Student: The target is a bacterial YD repeat-containing protein, possibly just one domain of it.

Target sequence: MGTRMKLHRYSPITKDWDEILHLVDQDFVKTYGTSNPILPVGHTYEPNKGLLKVYYNGRRLLSGVDYIELDDYHIHLGVGSKNEERSIQLQIGDEVYIEVYKNQYCSRGQATISGTQFYDLQKEVYDARQFRESDKPHISLDARLDEIQRQLELVYGGNSSVDIDYEYNERGQIIREIITGDHTIIREFTYYENEAPMVKGELKTETVYYTDGLGSLSQQVTREFSYDPATRRLLKTTVRGDS

Starting binder sequence: SDLARGQSRLNDLASYMLNFPGQVSLRSAVRWYEVFAEYLDGLDLSEAQRQAFLDEFLRYKPEWERRKAAQ

Co-folded model of the target and the binder:
């Protein structure tokens, strides 16, 4: 599950701050690590304006000394001022608690937004970080939108203009389709052979690979096709995601 | 040493960006470069050492972008 906001609540117009609690559990460790982690604040803010209070197991941490305000959504624990670093090594069971002061929203030259409108927007953005109630929320809306775009690219290939090269086996069947454009996609095909003589020659598997810019495989999907040996009709397609 | 501090900060930033590419926006990545540059200004580094750290950070950005696009 990783970090999950347990105490997120709408602040009333008279309440100046909001809060997030990072519990260090196994999912947190997998997501952020334990050595001087970079952590989301849970709310956008203007860095280095005194808007954060950060506590490590109840001990108040000092901005610029025990952590830095890395951008408008993250802190970097265990790194401090240019002359001193105070390393923080988290252990399972530790807590990092963050308060974000909200008074600065009204003073930032933005269009006037009522307290109710602000709470509604904040809630809507937070809820949009999560596809399903039981799913782990993304660290930000931008992160979820990037993931949605990545998944759409897997479905549609993600390229606007491509060259497609084909490789064939000795029977003249296509065994590889190499799609080259802004991204490289490789589709590999196998066919039933002597292991299934009644359906020999029919398409057995399709495997799709995406490569990163260094030529490493980044994800694959495998489809397996099953046929009625008496009629050779396609009966079932089994889809396997990445491993 | 200040070389070790610069390297440790670079490693922290790069590790996060490469392991969780979908969790860092382009705006954040640009901001992280600026914050890193400011951090290096406070270290006792030669100009060549400082530029080497910034160049190394910039070398991670294309790989971060490729991993972000592939995720």
């Amino acid at each position: 599950m990783g970090t999950r906001m347990k105490l997120h609540r709408y602040s009333p117009i008279t309440k100046d701050w909001d809060e997030i609690l990072h519990l260090v559990d196994q999912d947190f460790v997998k997501t952020y690590g334990t050595s001087n982690p970079i952590l989301p604040v849970g709310h956008t803010y203007e860095p280095n304006k005194g808007l954060l209070k950060v506590y490590y197991n109840g001990r108040r941490l000092l901005s610029g000394v025990d952590y830095i305000e890395l951008d408008d959504y993250h802190i970097h624990l265990g790194v401090g001022s240019k002359n001193e670093e105070r390393s923080i090594q988290l252990q399972i069971g530790d807590e990092v608690y963050i308060e974000v002061y909200k008074n600065q929203y009204c003073s930032r030259g933005q269009a006037t937004i009522s307290g109710t409108q602000f709470y509604d927007l904040q809630k809507e953005v937070y809820d949009a970080r999560q596809f399903r109630e039981s799913d782990k929320p993304h660290i930000s809306l931008d992160a979820r939108l990037d993931e949605i775009q990545r998944q759409l690219e897997l479905v549609y290939g993600g390229n606007s203009s491509v060259d497609i090269d084909y490789e064939y086996n000795e029977r003249g069947q296509i065994i590889r389709e190499i799609i080259t454009g802004d991204h490289t996609i490789i589709r590999e095909f196998t066919y039933y052979e002597n292991e299934a003589p009644m359906v020999k020659g029919e398409l057995k598997t399709e495997t799709v690979y995406y490569t990163d810019g260094l030529g490493s495989l980044s994800q694959q999907v495998t489809r397996e096709f099953s046929y009625d040996p008496a009629t050779r009709r396609l009966l079932k397609t089994t889809v396997r995601g990445d491993s | 040493s200040d070389l070790a501090r610069g390297q440790s900060r670079l490693n922290d930033l790069a590790s996060y960006m490469l392991n969780f590419p979908g969790q860092v926006s382009l705006r954040s990545a640009v901001r992280w470069y600026e914050v890193f540059a400011e951090y290096l200004d406070g270290l006792d580094l030669s100009e060549a050492q400082r530029q080497a750290f910034l160049d190394e950070f910039l070398r991670y950005k294309p790989e971060w972008e490729r991993r972000k696009a592939a995720q």

Tutor: Every structure and binding outcome here comes from a prediction model, not from measurement.

Student: The first trial makes F20H, Q23F and S25N in a binder loop, plus R27Y in helix 2. True or false: this variant is predicted to bind less tightly than the starting design, our template.

Tutor: The template has no reliable placement on the target, so the old residues have no known partners. True, it is predicted to bind less tightly. The variant's placement is also uncertain, so contacts cannot explain the drop.

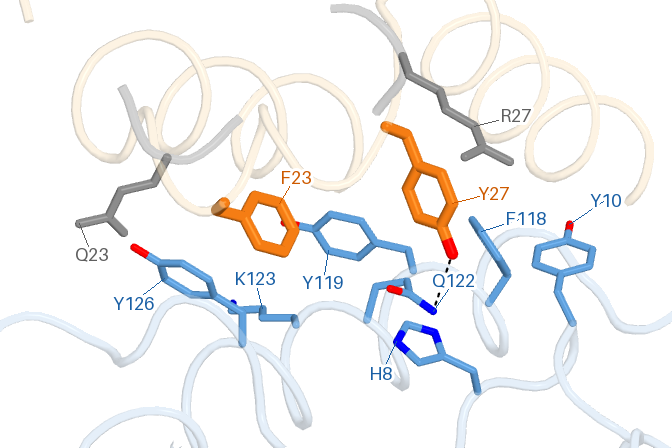
Overlay of binder Q23F and R27Y near target Y10, F118, Y119 and Y126, with old side chains gray, new ones orange and target residues blue. Only one of the repeated predictions is pictured each time, with dashes for its possible hydrogen bonds; the text goes by what most predictions agree on, which may be fewer bonds.

Student: V24 sits in the same binder loop, with no established partner. Can I order V24A without worrying about a predicted loss of binding?

Tutor: No, binding likely drops in the prediction. Alanine trims a small hydrophobic side chain, but with neither design firmly docked, I cannot say why that matters.

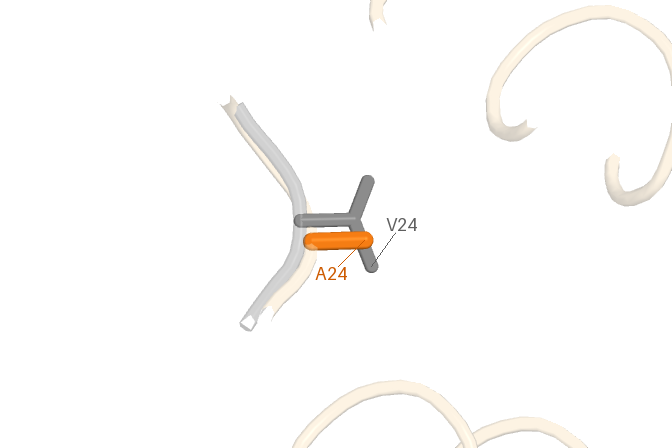
Overlay of binder V24A, with no target residue near enough to draw.

Student: Next is R5, in the binder's helix 1, also without known contacts. Determine whether predicted binding rises after R5T.

Tutor: No, it falls. Threonine removes a long, positive side chain and suits helices less well. Either could matter, but the variant has no dependable position to inspect.

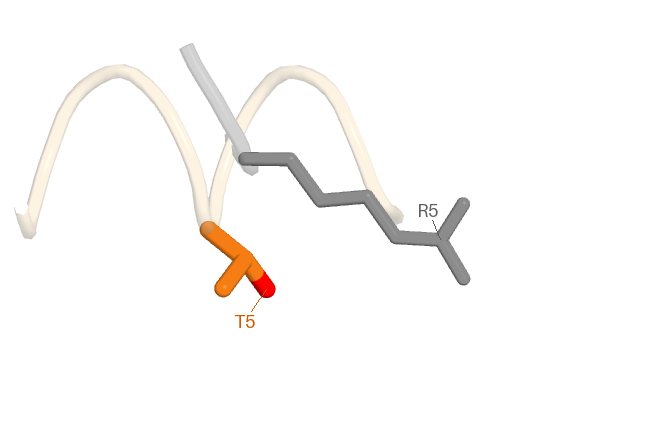
Overlay of binder R5T, with no target residue within drawing range.

Student: Would the binder be expected to bind better or worse after D12G in helix 1, Q23L in the loop, E38P in helix 2 and A69N in helix 3? None of the old residues has a defined contact.

Tutor: Worse, apparently, and it still finds no clear site. Glycine and proline both tend to destabilize helices, which may contribute, but this trial cannot separate the mutations.

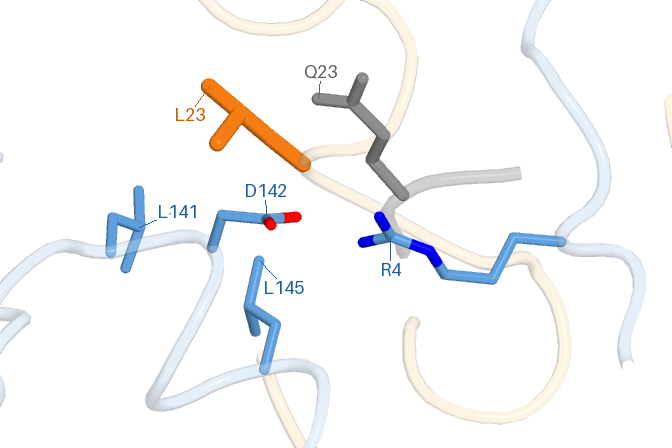
Overlay of binder Q23L near target R4, L141, D142 and L145.

Student: R31 and W32 are neighbors in the binder's helix 2, their partners unknown. Does the variant with R31L and W32Y hold on more tightly in the model?

Tutor: Seemingly not; its predicted grip loosens. It gives up a positive charge and shrinks an aromatic ring, but the docking is too uncertain to blame either change.

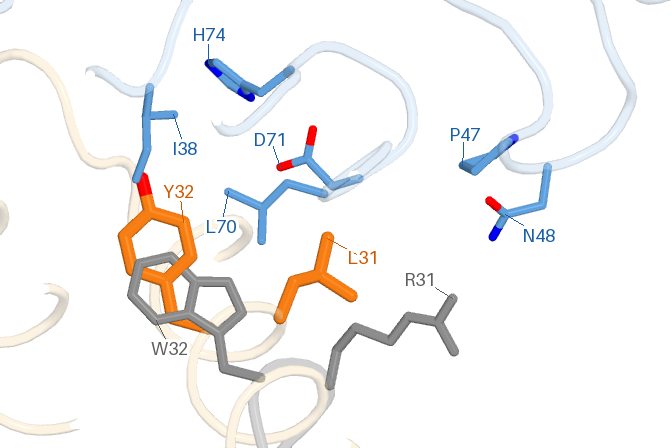
Binder R31L and W32Y near target I38, L70, D71 and H74.

Student: This trial changes that tryptophan alone. True or false: the W32K variant is predicted to bind less tightly than the template.

Tutor: True, and again no trustworthy interface emerges. Both variants lacking W32 fare worse, which hints that its large ring is useful, though neither shows how.

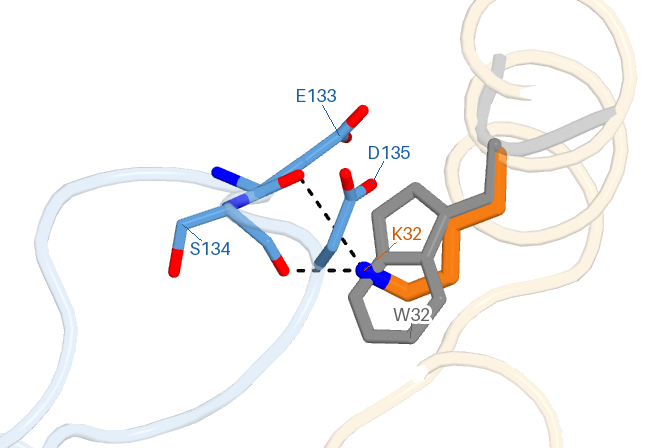
Overlay of binder W32K near target E133, S134 and D135.

Student: Can I order L13Y in helix 1, Y39F and D41I in helix 2, and K68R in helix 3 without a predicted loss? These binder positions have no assigned contacts either.

Tutor: No, binding is expected to drop. The variant remains unplaced, so the cause is unclear. We still have the starting design as our template.

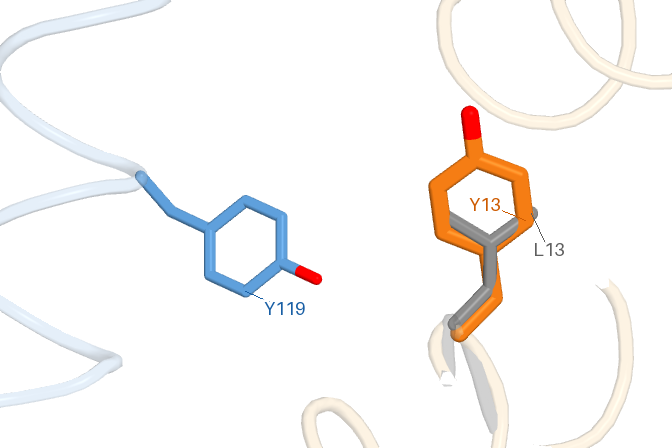
Overlay of binder L13Y near target Y119.

Student: R9 and D12 lie about a turn apart on the binder's helix 1, with no known partners. Determine whether predicted binding rises after R9W and D12N.

Tutor: Yes, it rises, and the binder now docks with confidence. W9 rests against target I68, H76 and V79. N12 hydrogen-bonds to the backbone of target S35 and N36 and lies against I38.

The ring plausibly suits that largely hydrophobic patch better than arginine does. Asparagine, unlike aspartate, can also donate hydrogen bonds to backbone carbonyls. The mutations arrive together, so neither gets sole credit, and both enter the template.

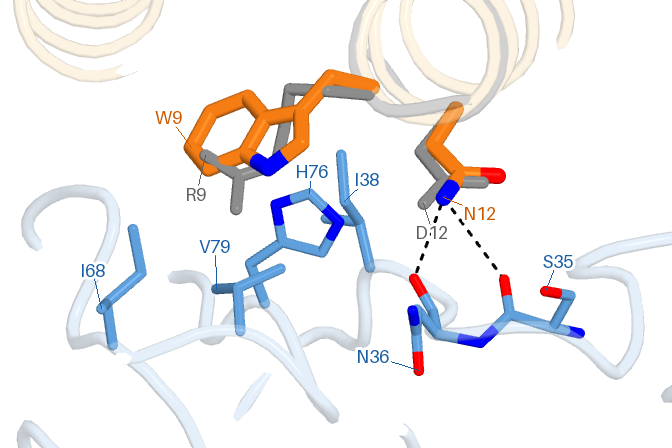
Overlay of binder R9W and D12N with target S35, N36, I38, I68, H76 and V79.

Student: So binder N12 meets the target's S35 and N36 backbone and I38, while F20, in the binder loop, leans on target T31 and Y32. Is predicted binding better or worse after N12Y and F20L?

Tutor: Much worse, apparently, and the binder loses its defined placement. Tyrosine may be too bulky for the space asparagine occupies beside the target backbone. A contribution from F20L cannot be excluded.

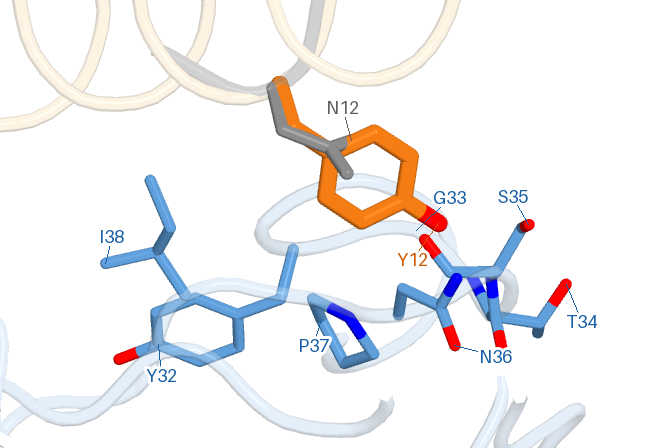
Overlay of binder N12Y with target Y32, S35, N36, P37 and I38.

Student: Take binder F20 alone, with its ring against target T31 and Y32. Does the F20N variant hold on more tightly in the prediction?

Tutor: Seemingly yes. N20 replaces the ring's packing with a hydrogen bond to the backbone of target T31, so this spot may be better served by a small polar group. Elsewhere, binder N12 gains contact with target H76 but loses its bond to S35, and binder R5 loses a salt bridge to target E85. Despite those losses, F20N joins the template.

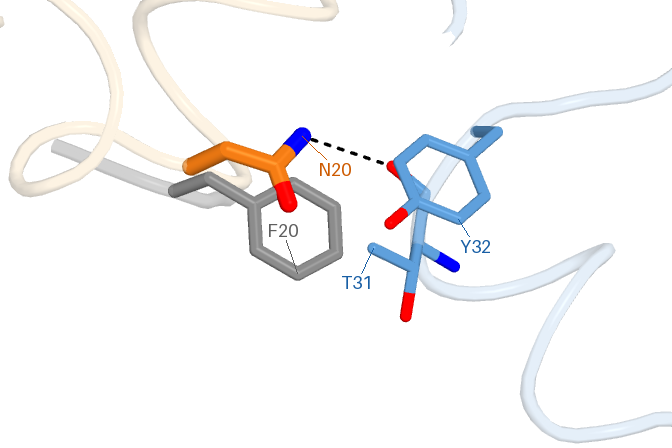
Binder F20N beside target T31 and Y32.

Student: Binder N12 now bonds to the backbone of target N36 and touches H76. True or false: the N12S variant is predicted to bind less tightly than the template.

Tutor: False; predicted binding is roughly equal. S12 lies against target I38 and lacks asparagine's hydrogen bond. That suggests this particular bond is dispensable, and a compact side chain may be what counts. The template keeps N12.

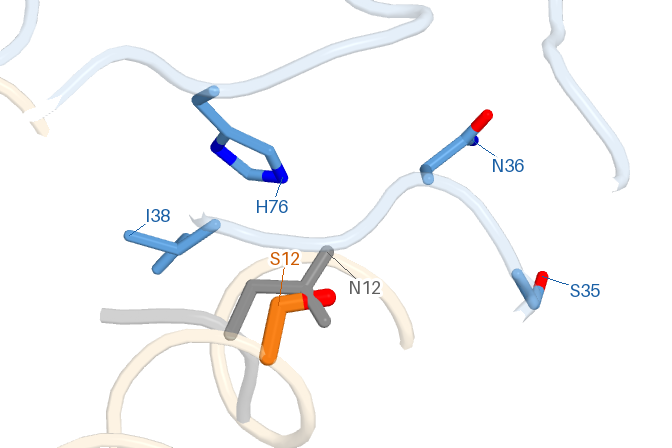
Binder N12S with target S35, N36, I38 and H76.

Student: Binder W9 covers target I68, H76 and V79. Can I order W9Y without worrying about a predicted loss?

Tutor: Yes, binding is predicted to improve. Y9 keeps the contacts with target H76 and V79 and gives up I68, while binder N12 gains a hydrogen bond to H76. Perhaps the smaller ring preserves the useful packing and lets its neighbor settle against the histidine. Y9 goes into the template.

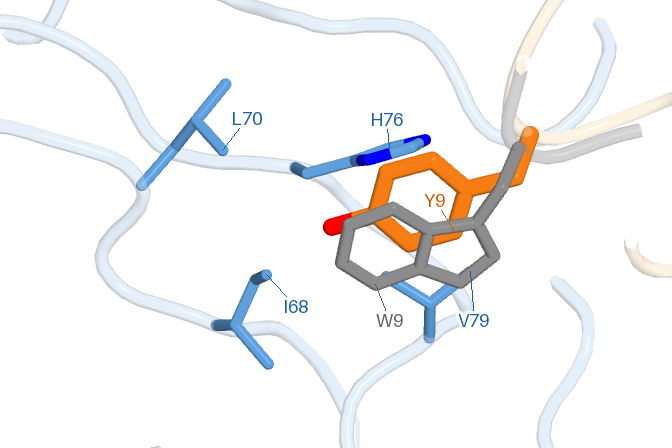
Binder W9Y with target I68, L70, H76 and V79.

Student: The binder's K68, in helix 3, makes no consistent contact with the target. Determine whether predicted binding rises after K68L.

Tutor: No, it stays about flat. Leucine does not engage the target either, which probably explains the indifference. Binder N12 picks up contact with target I38, without an evident benefit, and the template stays as it is.

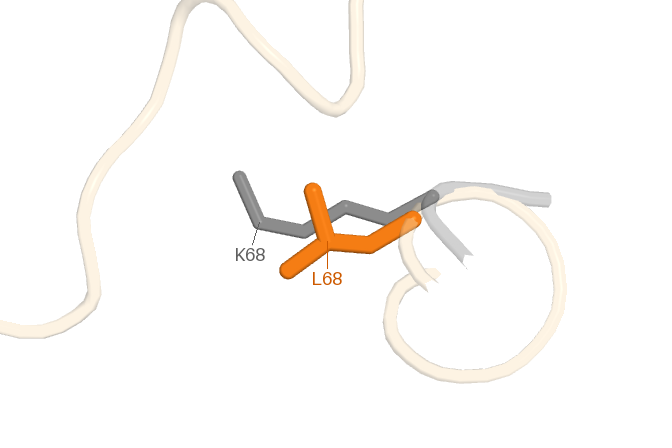
Binder K68L, with no target residue close enough to show.

Student: This trial combines S28N in helix 2, D44S in a loop, and A48E and L58E in helix 3. Binder S28 hydrogen-bonds to target D71, L58 touches target L214, and D44 and A48 have no lasting contacts. Should the model show better or worse binding?

Tutor: Better. N28 hydrogen-bonds to both target D71 and D72 and sits against D71. S44, E48 and E58 make no regular contact. Binder V30 and Y33 also leave target L214, V30 leaves G213, and N12 gains contact with target I38.

The longer amide may reach the acidic pair better than serine can, and the patch around L214 seems expendable. No variant isolates these mutations, though, so the credit stays shared. All four are carried forward.

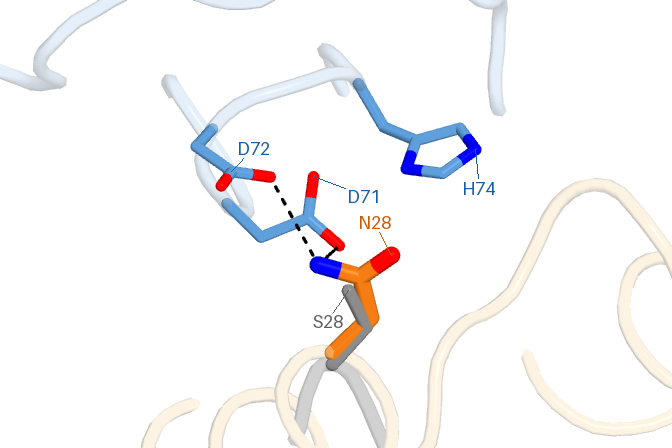
Binder S28N with target D71, D72 and H74.

Student: Now Y9E, N12Q, Y16H and N19I, all in the binder's helix 1. Y9 lies on target H76 and V79. N12 bonds to H76 and the S35 backbone and touches I38. Y16 nestles against Y32, I38 and H74, bonding to H74, while N19 only grazes K30 and T31. Does this variant hold on more tightly in the model?

Tutor: Seemingly not; its predicted grip loosens greatly, and it no longer docks reliably. Glutamate puts a charge where a ring was packing, glutamine lengthens position 12, and histidine offers less hydrophobic surface than tyrosine. Any of these could disrupt the helix's binding face, and N19I cannot be cleared either. The template is unchanged.

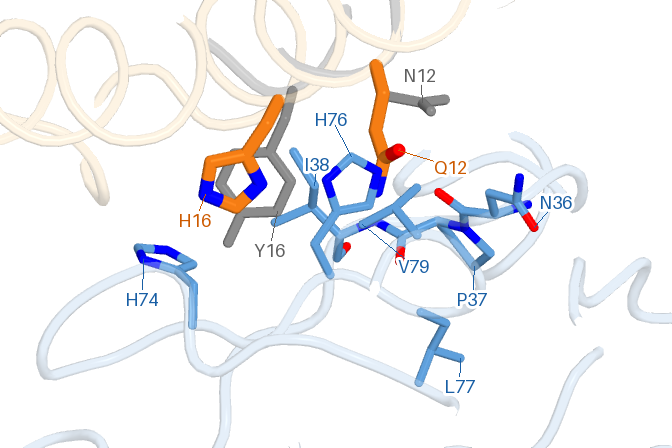
Overlay of binder N12Q and Y16H with target N36, I38, H74, H76 and V79.

Student: Which design comes out best overall?

Tutor: The template carrying R9Y, D12N, F20N, S28N, D44S, A48E and L58E relative to the start. It is predicted to bind far better than the starting design, with a confidently modelled interface.

Final binder sequence: SDLARGQSYLNNLASYMLNNPGQVSLRNAVRWYEVFAEYLDGLSLSEEQRQAFLDEFERYKPEWERRKAAQ

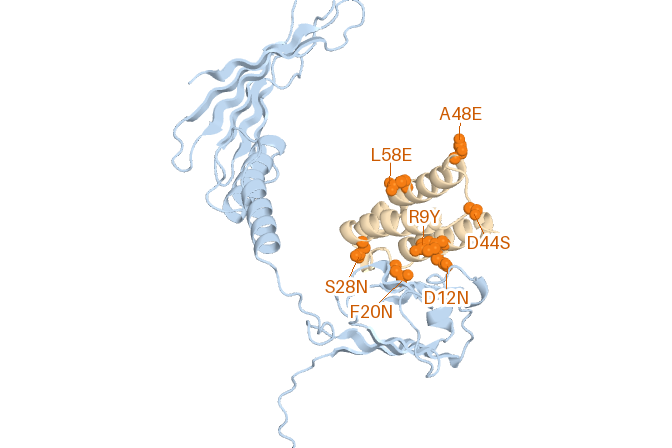
The final complex, with the target pale blue, the binder pale orange and the side chains that differ from the start as orange spheres.

Student: What does this target want from a binder?

Tutor: The predictions favor aromatic rings against the target's strands, flanked by compact polar groups. Binder position 9 suits a ring over target H76 and V79, with tyrosine preferred to tryptophan. Position 12 suits something small and neutral, asparagine or serine, near target I38 and H76. Asparagine at 20 reaches the target's T31 backbone, and asparagine at 28 meets D71 and D72, although the latter is only tested alongside other mutations.

Residues retained from the start also carry the modelled interface. Binder Y16 lies on target Y32, I38 and H74, and W32 on I38, L70, D71 and H74, each adding a hydrogen bond. Binder R5 forms a salt bridge with target E84 and bonds to the K82 backbone. The backbone of binder Q23 bonds to target H74, while R31 rests on D71 and V35 on L70.

The predictions argue against replacing R5 or W32, though that evidence comes from poorly docked designs. They also caution against charge at 9, larger side chains at 12 and losing the tyrosine at 16, each seen only in combination with other changes. Added hydrophobicity away from the interface, as at binder position 68, brings no predicted gain.